The target was a four-helix bundle copper-binding protein.

Target sequence: MALQQLEHADDHMQECIDNCLEAAQVCEWCADACAGEGEDMARCIRLCRDVADIASLHARFMARNSGYHQELGELCADLCEECAEECEQHDHEHCQACAEVLPKCAESCREMASS

Starting nanobody, numbered sequentially along its chain: EVQLVESGGGVVQPGGSLRLSCAASGFTFSPSRMYWYRQAAGIERELIASISSRGVTNYVDSVKGRFTISRDNSENTMYLQMNSLRAEDTGLYYCTASPREGSSGDFPRRKRYWGQGTLVTVSS

Folding the sequences together gives this model.
């Protein structure tokens, strides 16, 4: 069910927080699953791990209204797009899940960075 | 130089159809995810559709079933087929992408590029 609504967050920021948390979760799953699937998944693993870290941090910055959340969001969007492009190339279920989730996260991060 | 050029906008009656095109140059098109946004007067731009490098599409609910995004990688062109147009579809339609900026690392920076937009007016 819904968490407590943040006093400072409008609908756009709350959506971005939710997208970033989903991105972190799906990328952790993907990185773990890729580890058993061969050396051609190494780039996917690296990018998924980095997305999981930066998206989690971005959500935390937004949740406490850090003055640096916009700059972090720009980098988060870049990483999400790169990771999505990598994951699209692989037919595994977990890669396709990242390819669906990460572009949504990237777009919300860019919206928050430019507002 | 990265360029995105939209075309195909015009005036159409409710229920009508238009097909928009986005011609891209100056970046590697085929691996890039592409997006259509629209902007009605007095409102922020909104994402309406996206298409992945492999052709996987996504739409916002307000256009689902009426709009179809597609791409032709051999022509570096993305399309938006808009059917059953409504007055609320009126606005400036933009294509956009965020290609890599010449970096050789795992974390290349990207820059968002926008076209100039093509105007769609749905009026009776």

All structures and mutational effects came from computation, not from experiment.

## Mutant 1: R54H and R109V

The binder bearing R54H and R109V was predicted to engage the target far less tightly than the starting design, which served as the baseline. In CDR2, R54 had formed a salt bridge with target D91 and a hydrogen bond to the backbone of E88. In CDR3, R109 had paired with target D78 and rested against L75. The mutant could not be placed reliably. Losing positive charge beside these acids was a plausible cause, but neither mutation was tested alone.

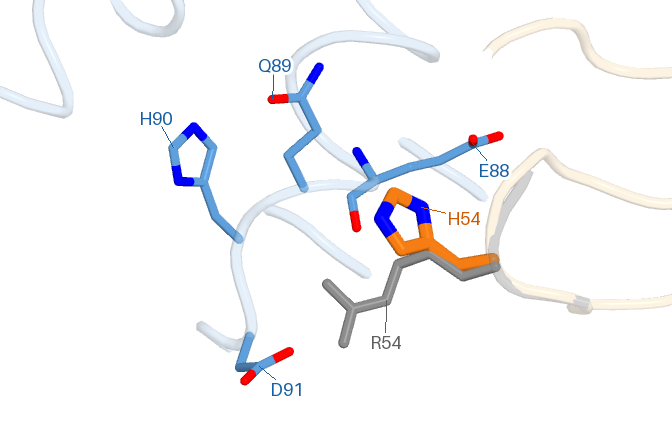
R54H overlaid on the baseline pose near target E88 and D91, with the old side chain in gray, the new one in orange and target residues in blue. In every panel, a dashed line is a polar contact in that particular model; the description keeps to bonds found in a majority of the models.

## Mutant 2: R54S and R110F

Relative to the baseline, R54S with R110F seemed to strongly disfavor complex formation in the model. Binder R110, in CDR3, had formed salt bridges with target E81, E82 and E85, and its backbone had hydrogen-bonded to D78. No dependable binding mode emerged. Phenylalanine cannot balance this acidic cluster, although the loss of the R54 contacts may also have contributed.

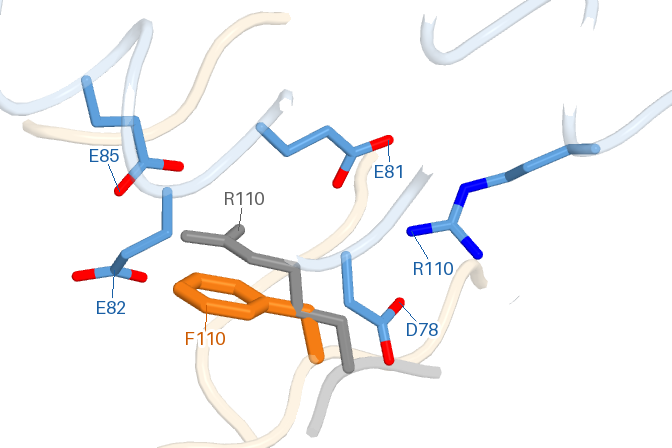
Binder R110F superimposed on the baseline pose beside target D78, E81, E82 and E85.

## Mutant 3: R100L and R110Y

The R100L and R110Y mutant showed a large loss in predicted affinity. Like binder R110, R100 in CDR3 had paired with target E82 and E85, although it also lay near the like charge of target R43. The new contacts were unresolved, but any relief of that repulsion was apparently outweighed by removing both arginines from the acidic patch.

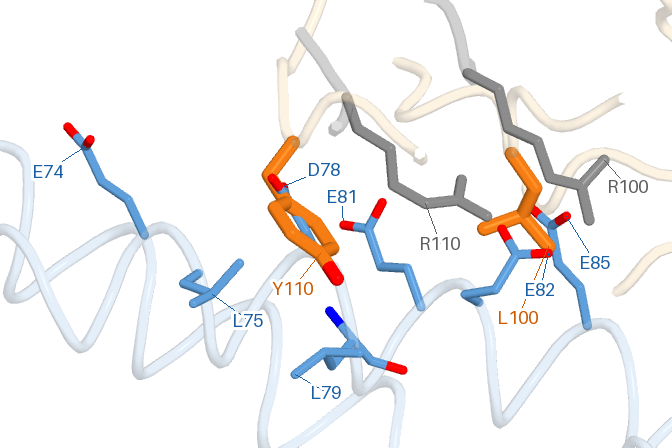
R100L and R110Y laid onto the baseline pose near target D78, E81, E82 and E85.

## Mutant 4: S98D

With S98D, the binder was expected to hold the target far less tightly than the baseline did. S98, in CDR3, had only grazed target E81 and R110. An aspartate might have paired with that arginine, yet the model found no convincing complex. Repulsion from E81 or the cost of burying a charge may have dominated.

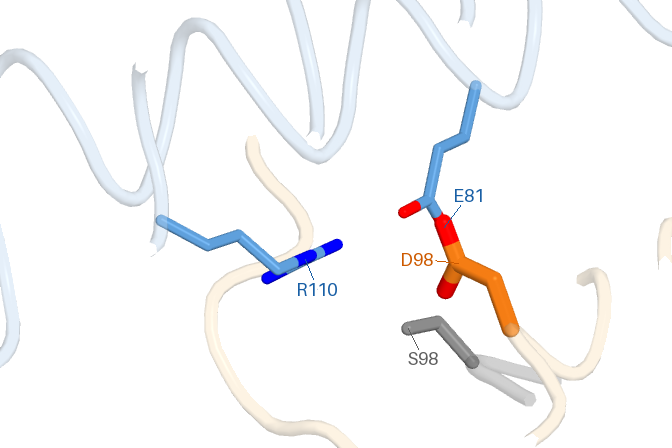
S98D overlaid on the baseline pose beside target E81 and R110.

## Mutant 5: Y35F and F107L

Together, Y35F and F107L were predicted to make complex formation much less favorable. Y35, in CDR1, had lain against target E107, while F107, in CDR3, had nestled against target L47, D50 and L79. The mutations removed a hydroxyl and an aromatic ring, respectively. The mutant's placement was uncertain, and this comparison could not separate their effects.

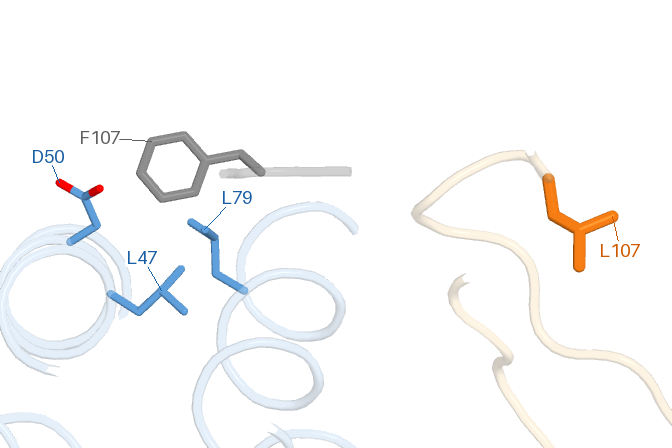
F107L from the double mutant, laid onto the baseline pose near target L47, D50 and L79.

## Mutant 6: F107L

F107L alone produced a large drop in computed affinity. No reliable structure was obtained, but the smaller leucine probably covered target L47 and L79 less fully than the ring had. F107L was thus sufficient for a loss like the preceding one, leaving the effect of Y35F unknown.

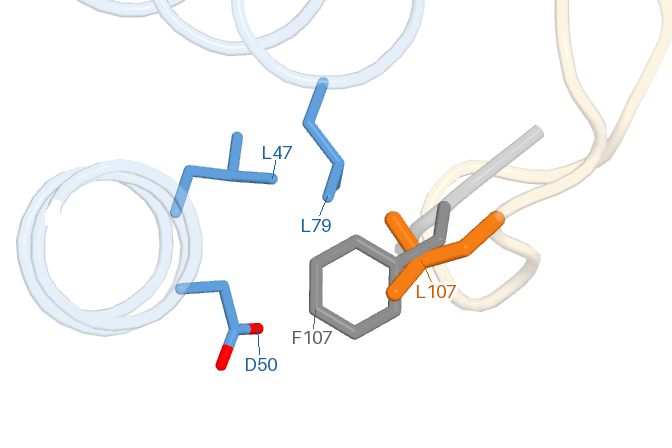
F107L superimposed on the baseline pose beside target L47, D50 and L79.

## Mutant 7: R112H

The binder carrying R112H was modelled as engaging the target less tightly than the baseline. R112, in CDR3, had formed salt bridges with target E81 and E107 despite lying near target R110. Histidine is shorter and mostly neutral, so it probably could not sustain those pairings, although its contacts remained uncertain.

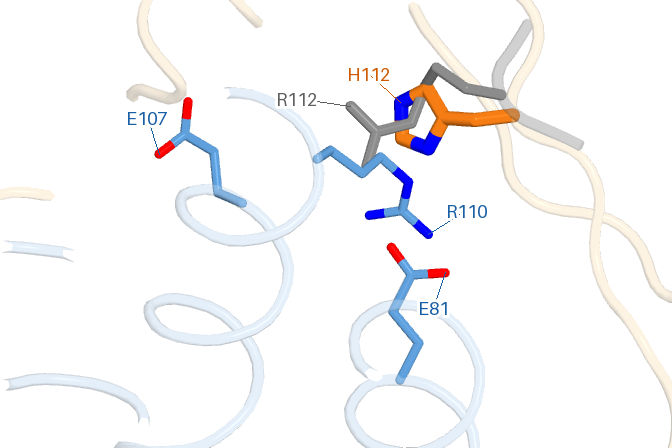
R112H with target E81, E107 and R110.

## Mutant 8: P31L

Compared with the baseline, P31L appeared in the calculations to strongly disfavor association. P31, in CDR1, had made only marginal contact with target E85, and the mutant had no well-defined placement. The contacts did not explain the result.

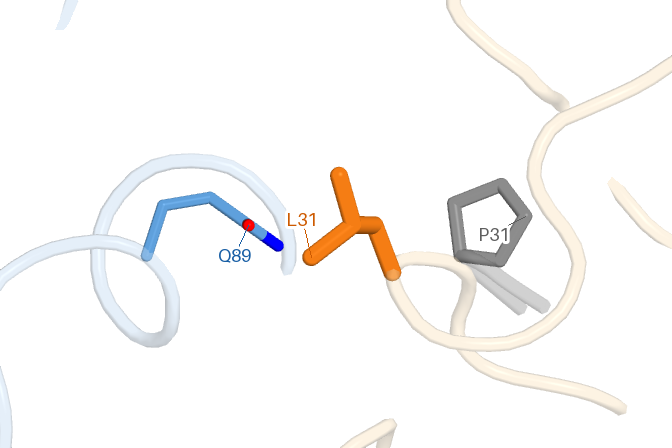
P31L with target Q89.

## Mutant 9: F107Y

The F107Y mutant showed a gain in predicted affinity and became the baseline. Tyrosine kept the ring against target L47 and added a hydrogen bond to target D50, although packing against D50 and L79 receded in this model. Elsewhere, binder S98 gained a hydrogen bond to target R110. A ring with a polar tip seemed to suit this border between hydrophobic and acidic surface.

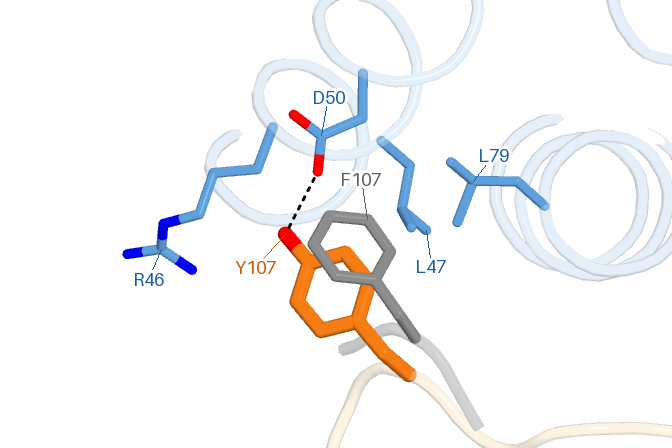
F107Y with target R46, L47, D50 and L79.

## Mutant 10: P31S and R54N

The binder bearing P31S and R54N was predicted to engage the target more tightly than the F107Y baseline, and both mutations were carried forward. S31, like the proline, only brushed target E85. N54 hydrogen-bonded to target E88 but gave up the arginine's salt bridge with D91.

Elsewhere, binder Y35 gained a hydrogen bond to target E81, while binder R112 lost its salt bridge to that residue. In the framework, Y37 came to rest against target E111, and R45 formed a salt bridge with it. The benefit may have come from this wider adjustment and could not be assigned to either mutation.

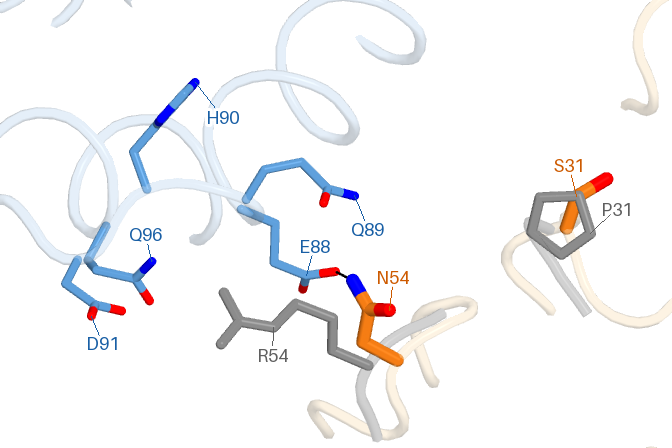
P31S and R54N with target E88, Q89, H90, D91 and Q96.

## Mutant 11: S98D and R100N

Against the new baseline, S98D with R100N was computed to strongly disfavor complex formation. S98 had hydrogen-bonded to target R110, and R100 had paired with target E82. The mutant could not be positioned with confidence. Both mutations made CDR3 more negative opposite an acidic helix, a likely penalty, and S98D had already fared poorly alone in the starting design.

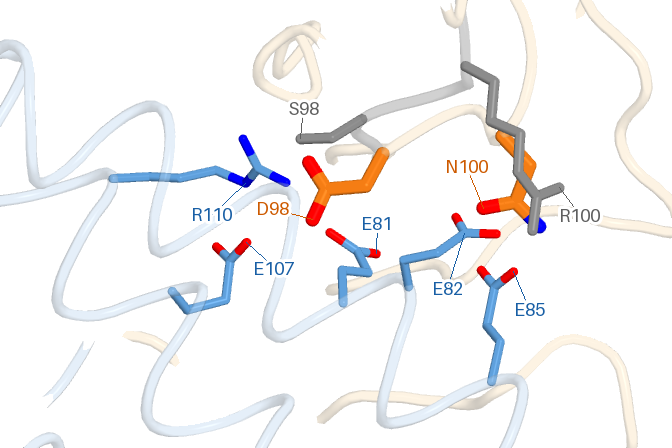
S98D and R100N overlaid on the baseline pose near target E81, E82, E85 and R110.

## Mutant 12: R33F

R33F gave a large loss in modelled affinity. In CDR1, R33 had formed a salt bridge with target E88 and leaned on P103. Phenylalanine kept the P103 contact and also lay against target E81, A84 and E85, but the binder shifted. Binder Y35 gained packing with target E81 and R110, as did S50 with target E107, whereas Y37 lost its hold on target E107 and E111. The added packing apparently could not replace the salt bridge and the framework contacts.

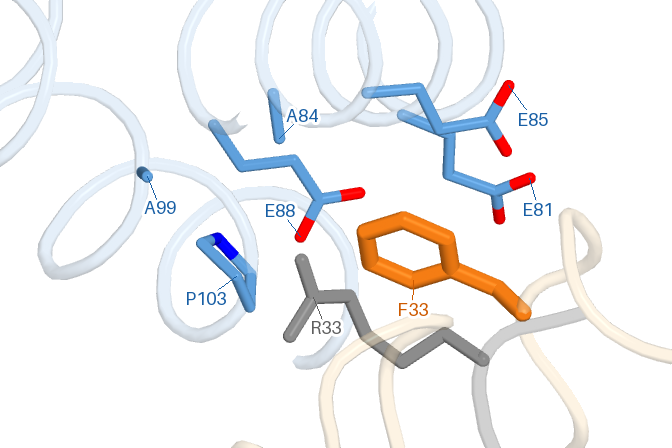
R33F with target E81, A84, E85, E88 and P103.

## Mutant 13: R33K and S98D

With R33K and S98D, the binder was expected to engage the target far less tightly than the baseline. Lysine retained the charge that had paired with target E88, though with shorter reach, while aspartate replaced the serine bonded to target R110. No trustworthy complex emerged. Given its earlier result, S98D could have accounted for the loss, so tolerance of lysine remained open.

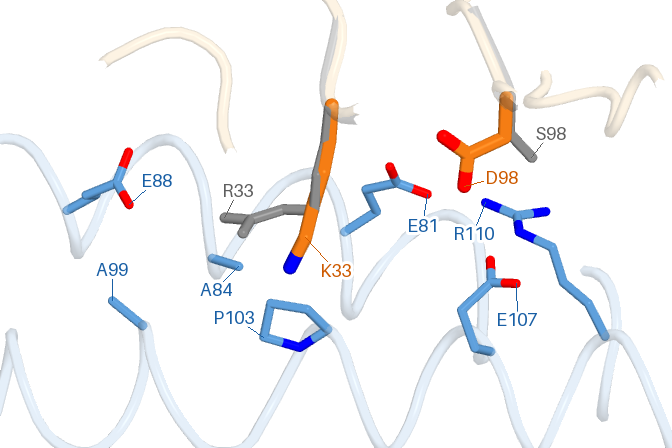
R33K and S98D laid onto the baseline pose near target E81, E88, P103 and R110.

## Mutant 14: R110G

Relative to the baseline, binder R110G was predicted to make association much less favorable. The arginine had lain along target D78 and E81, paired with E82 and hydrogen-bonded to D78 through its backbone. The mutant's arrangement was unresolved. Losing the side chain, and perhaps loosening the loop, seemed to outweigh any relief of repulsion from the target's own R110.

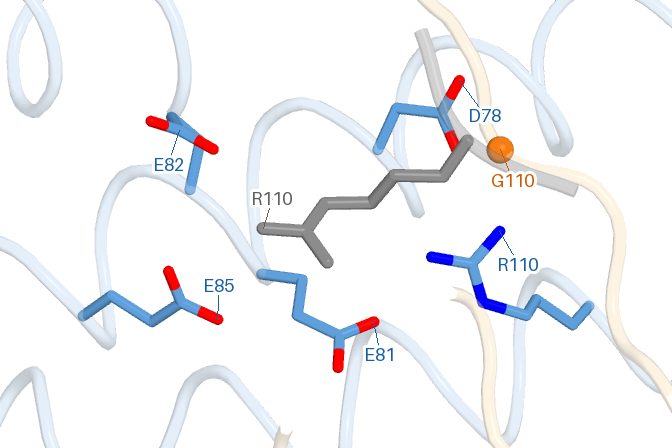
Binder R110G superimposed on the baseline pose beside target D78, E81, E82 and R110.

## Mutant 15: Y107F and R109Y

The Y107F and R109Y mutant suffered a large fall in computed affinity. In the baseline, Y107 had contacted target L47, D50 and L79 and hydrogen-bonded to D50, while R109 had rested on target L75 and paired with D78. No reliable placement was found. Y107F reversed an earlier gain and R109Y removed the charge facing D78, so both may have contributed.

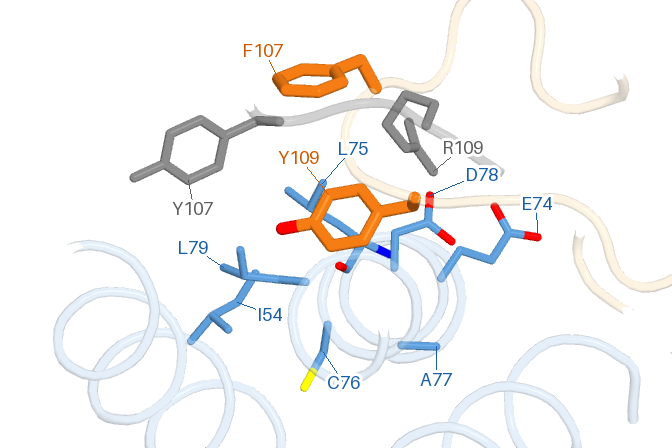
Y107F and R109Y overlaid on the baseline pose near target L75, D78 and L79.

## Mutant 16: S103D

The binder bearing S103D was predicted to engage the target about as tightly as the baseline, and the mutation was not retained. Neither serine nor aspartate at this CDR3 position touched the target consistently, which probably explained why the added negative charge was tolerated.

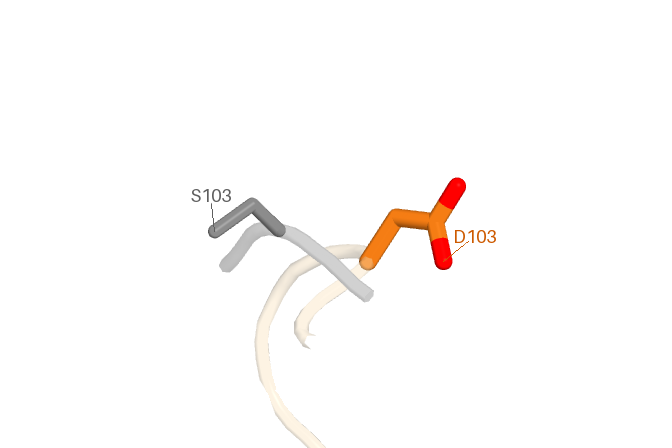
S103D, with no target residue near enough to be drawn.

## The final design and the target's preferences

The best design carried P31S, R54N and F107Y. It ranked far above the starting design in predicted binding, and its interface was modelled with confidence.

Final sequence: EVQLVESGGGVVQPGGSLRLSCAASGFTFSSSRMYWYRQAAGIERELIASISSNGVTNYVDSVKGRFTISRDNSENTMYLQMNSLRAEDTGLYYCTASPREGSSGDYPRRKRYWGQGTLVTVSS

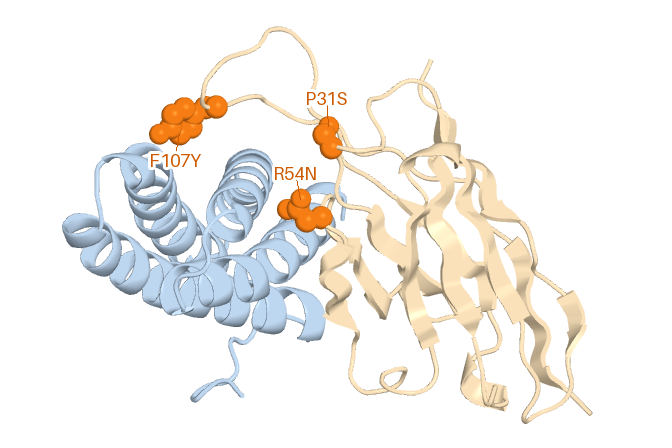
The final complex, with the target in pale blue, the binder in pale orange and the side chains of S31, N54 and Y107 as orange spheres.

The predictions favored a binder that met the target's acidic helices with arginines: R33 opposite target E88, R110 opposite E82, and R112 opposite E107 and E111. Binder R100 and R109 paired with target E82 and D78, but were changed only in double mutants. Position 107 did best with tyrosine, whose ring covered target L47 and L79 while its hydroxyl could bond to D50.

Neutral polar residues complemented these contacts, with binder Y35 facing target E81, Y37 facing E107 and S98 facing R110. Arginine was dispensable at binder position 54, where asparagine was favored in combination with S31. The predictions argued against removing the charge at binder positions 33, 110 or 112, placing leucine at 31 or 107, and introducing aspartate at 98.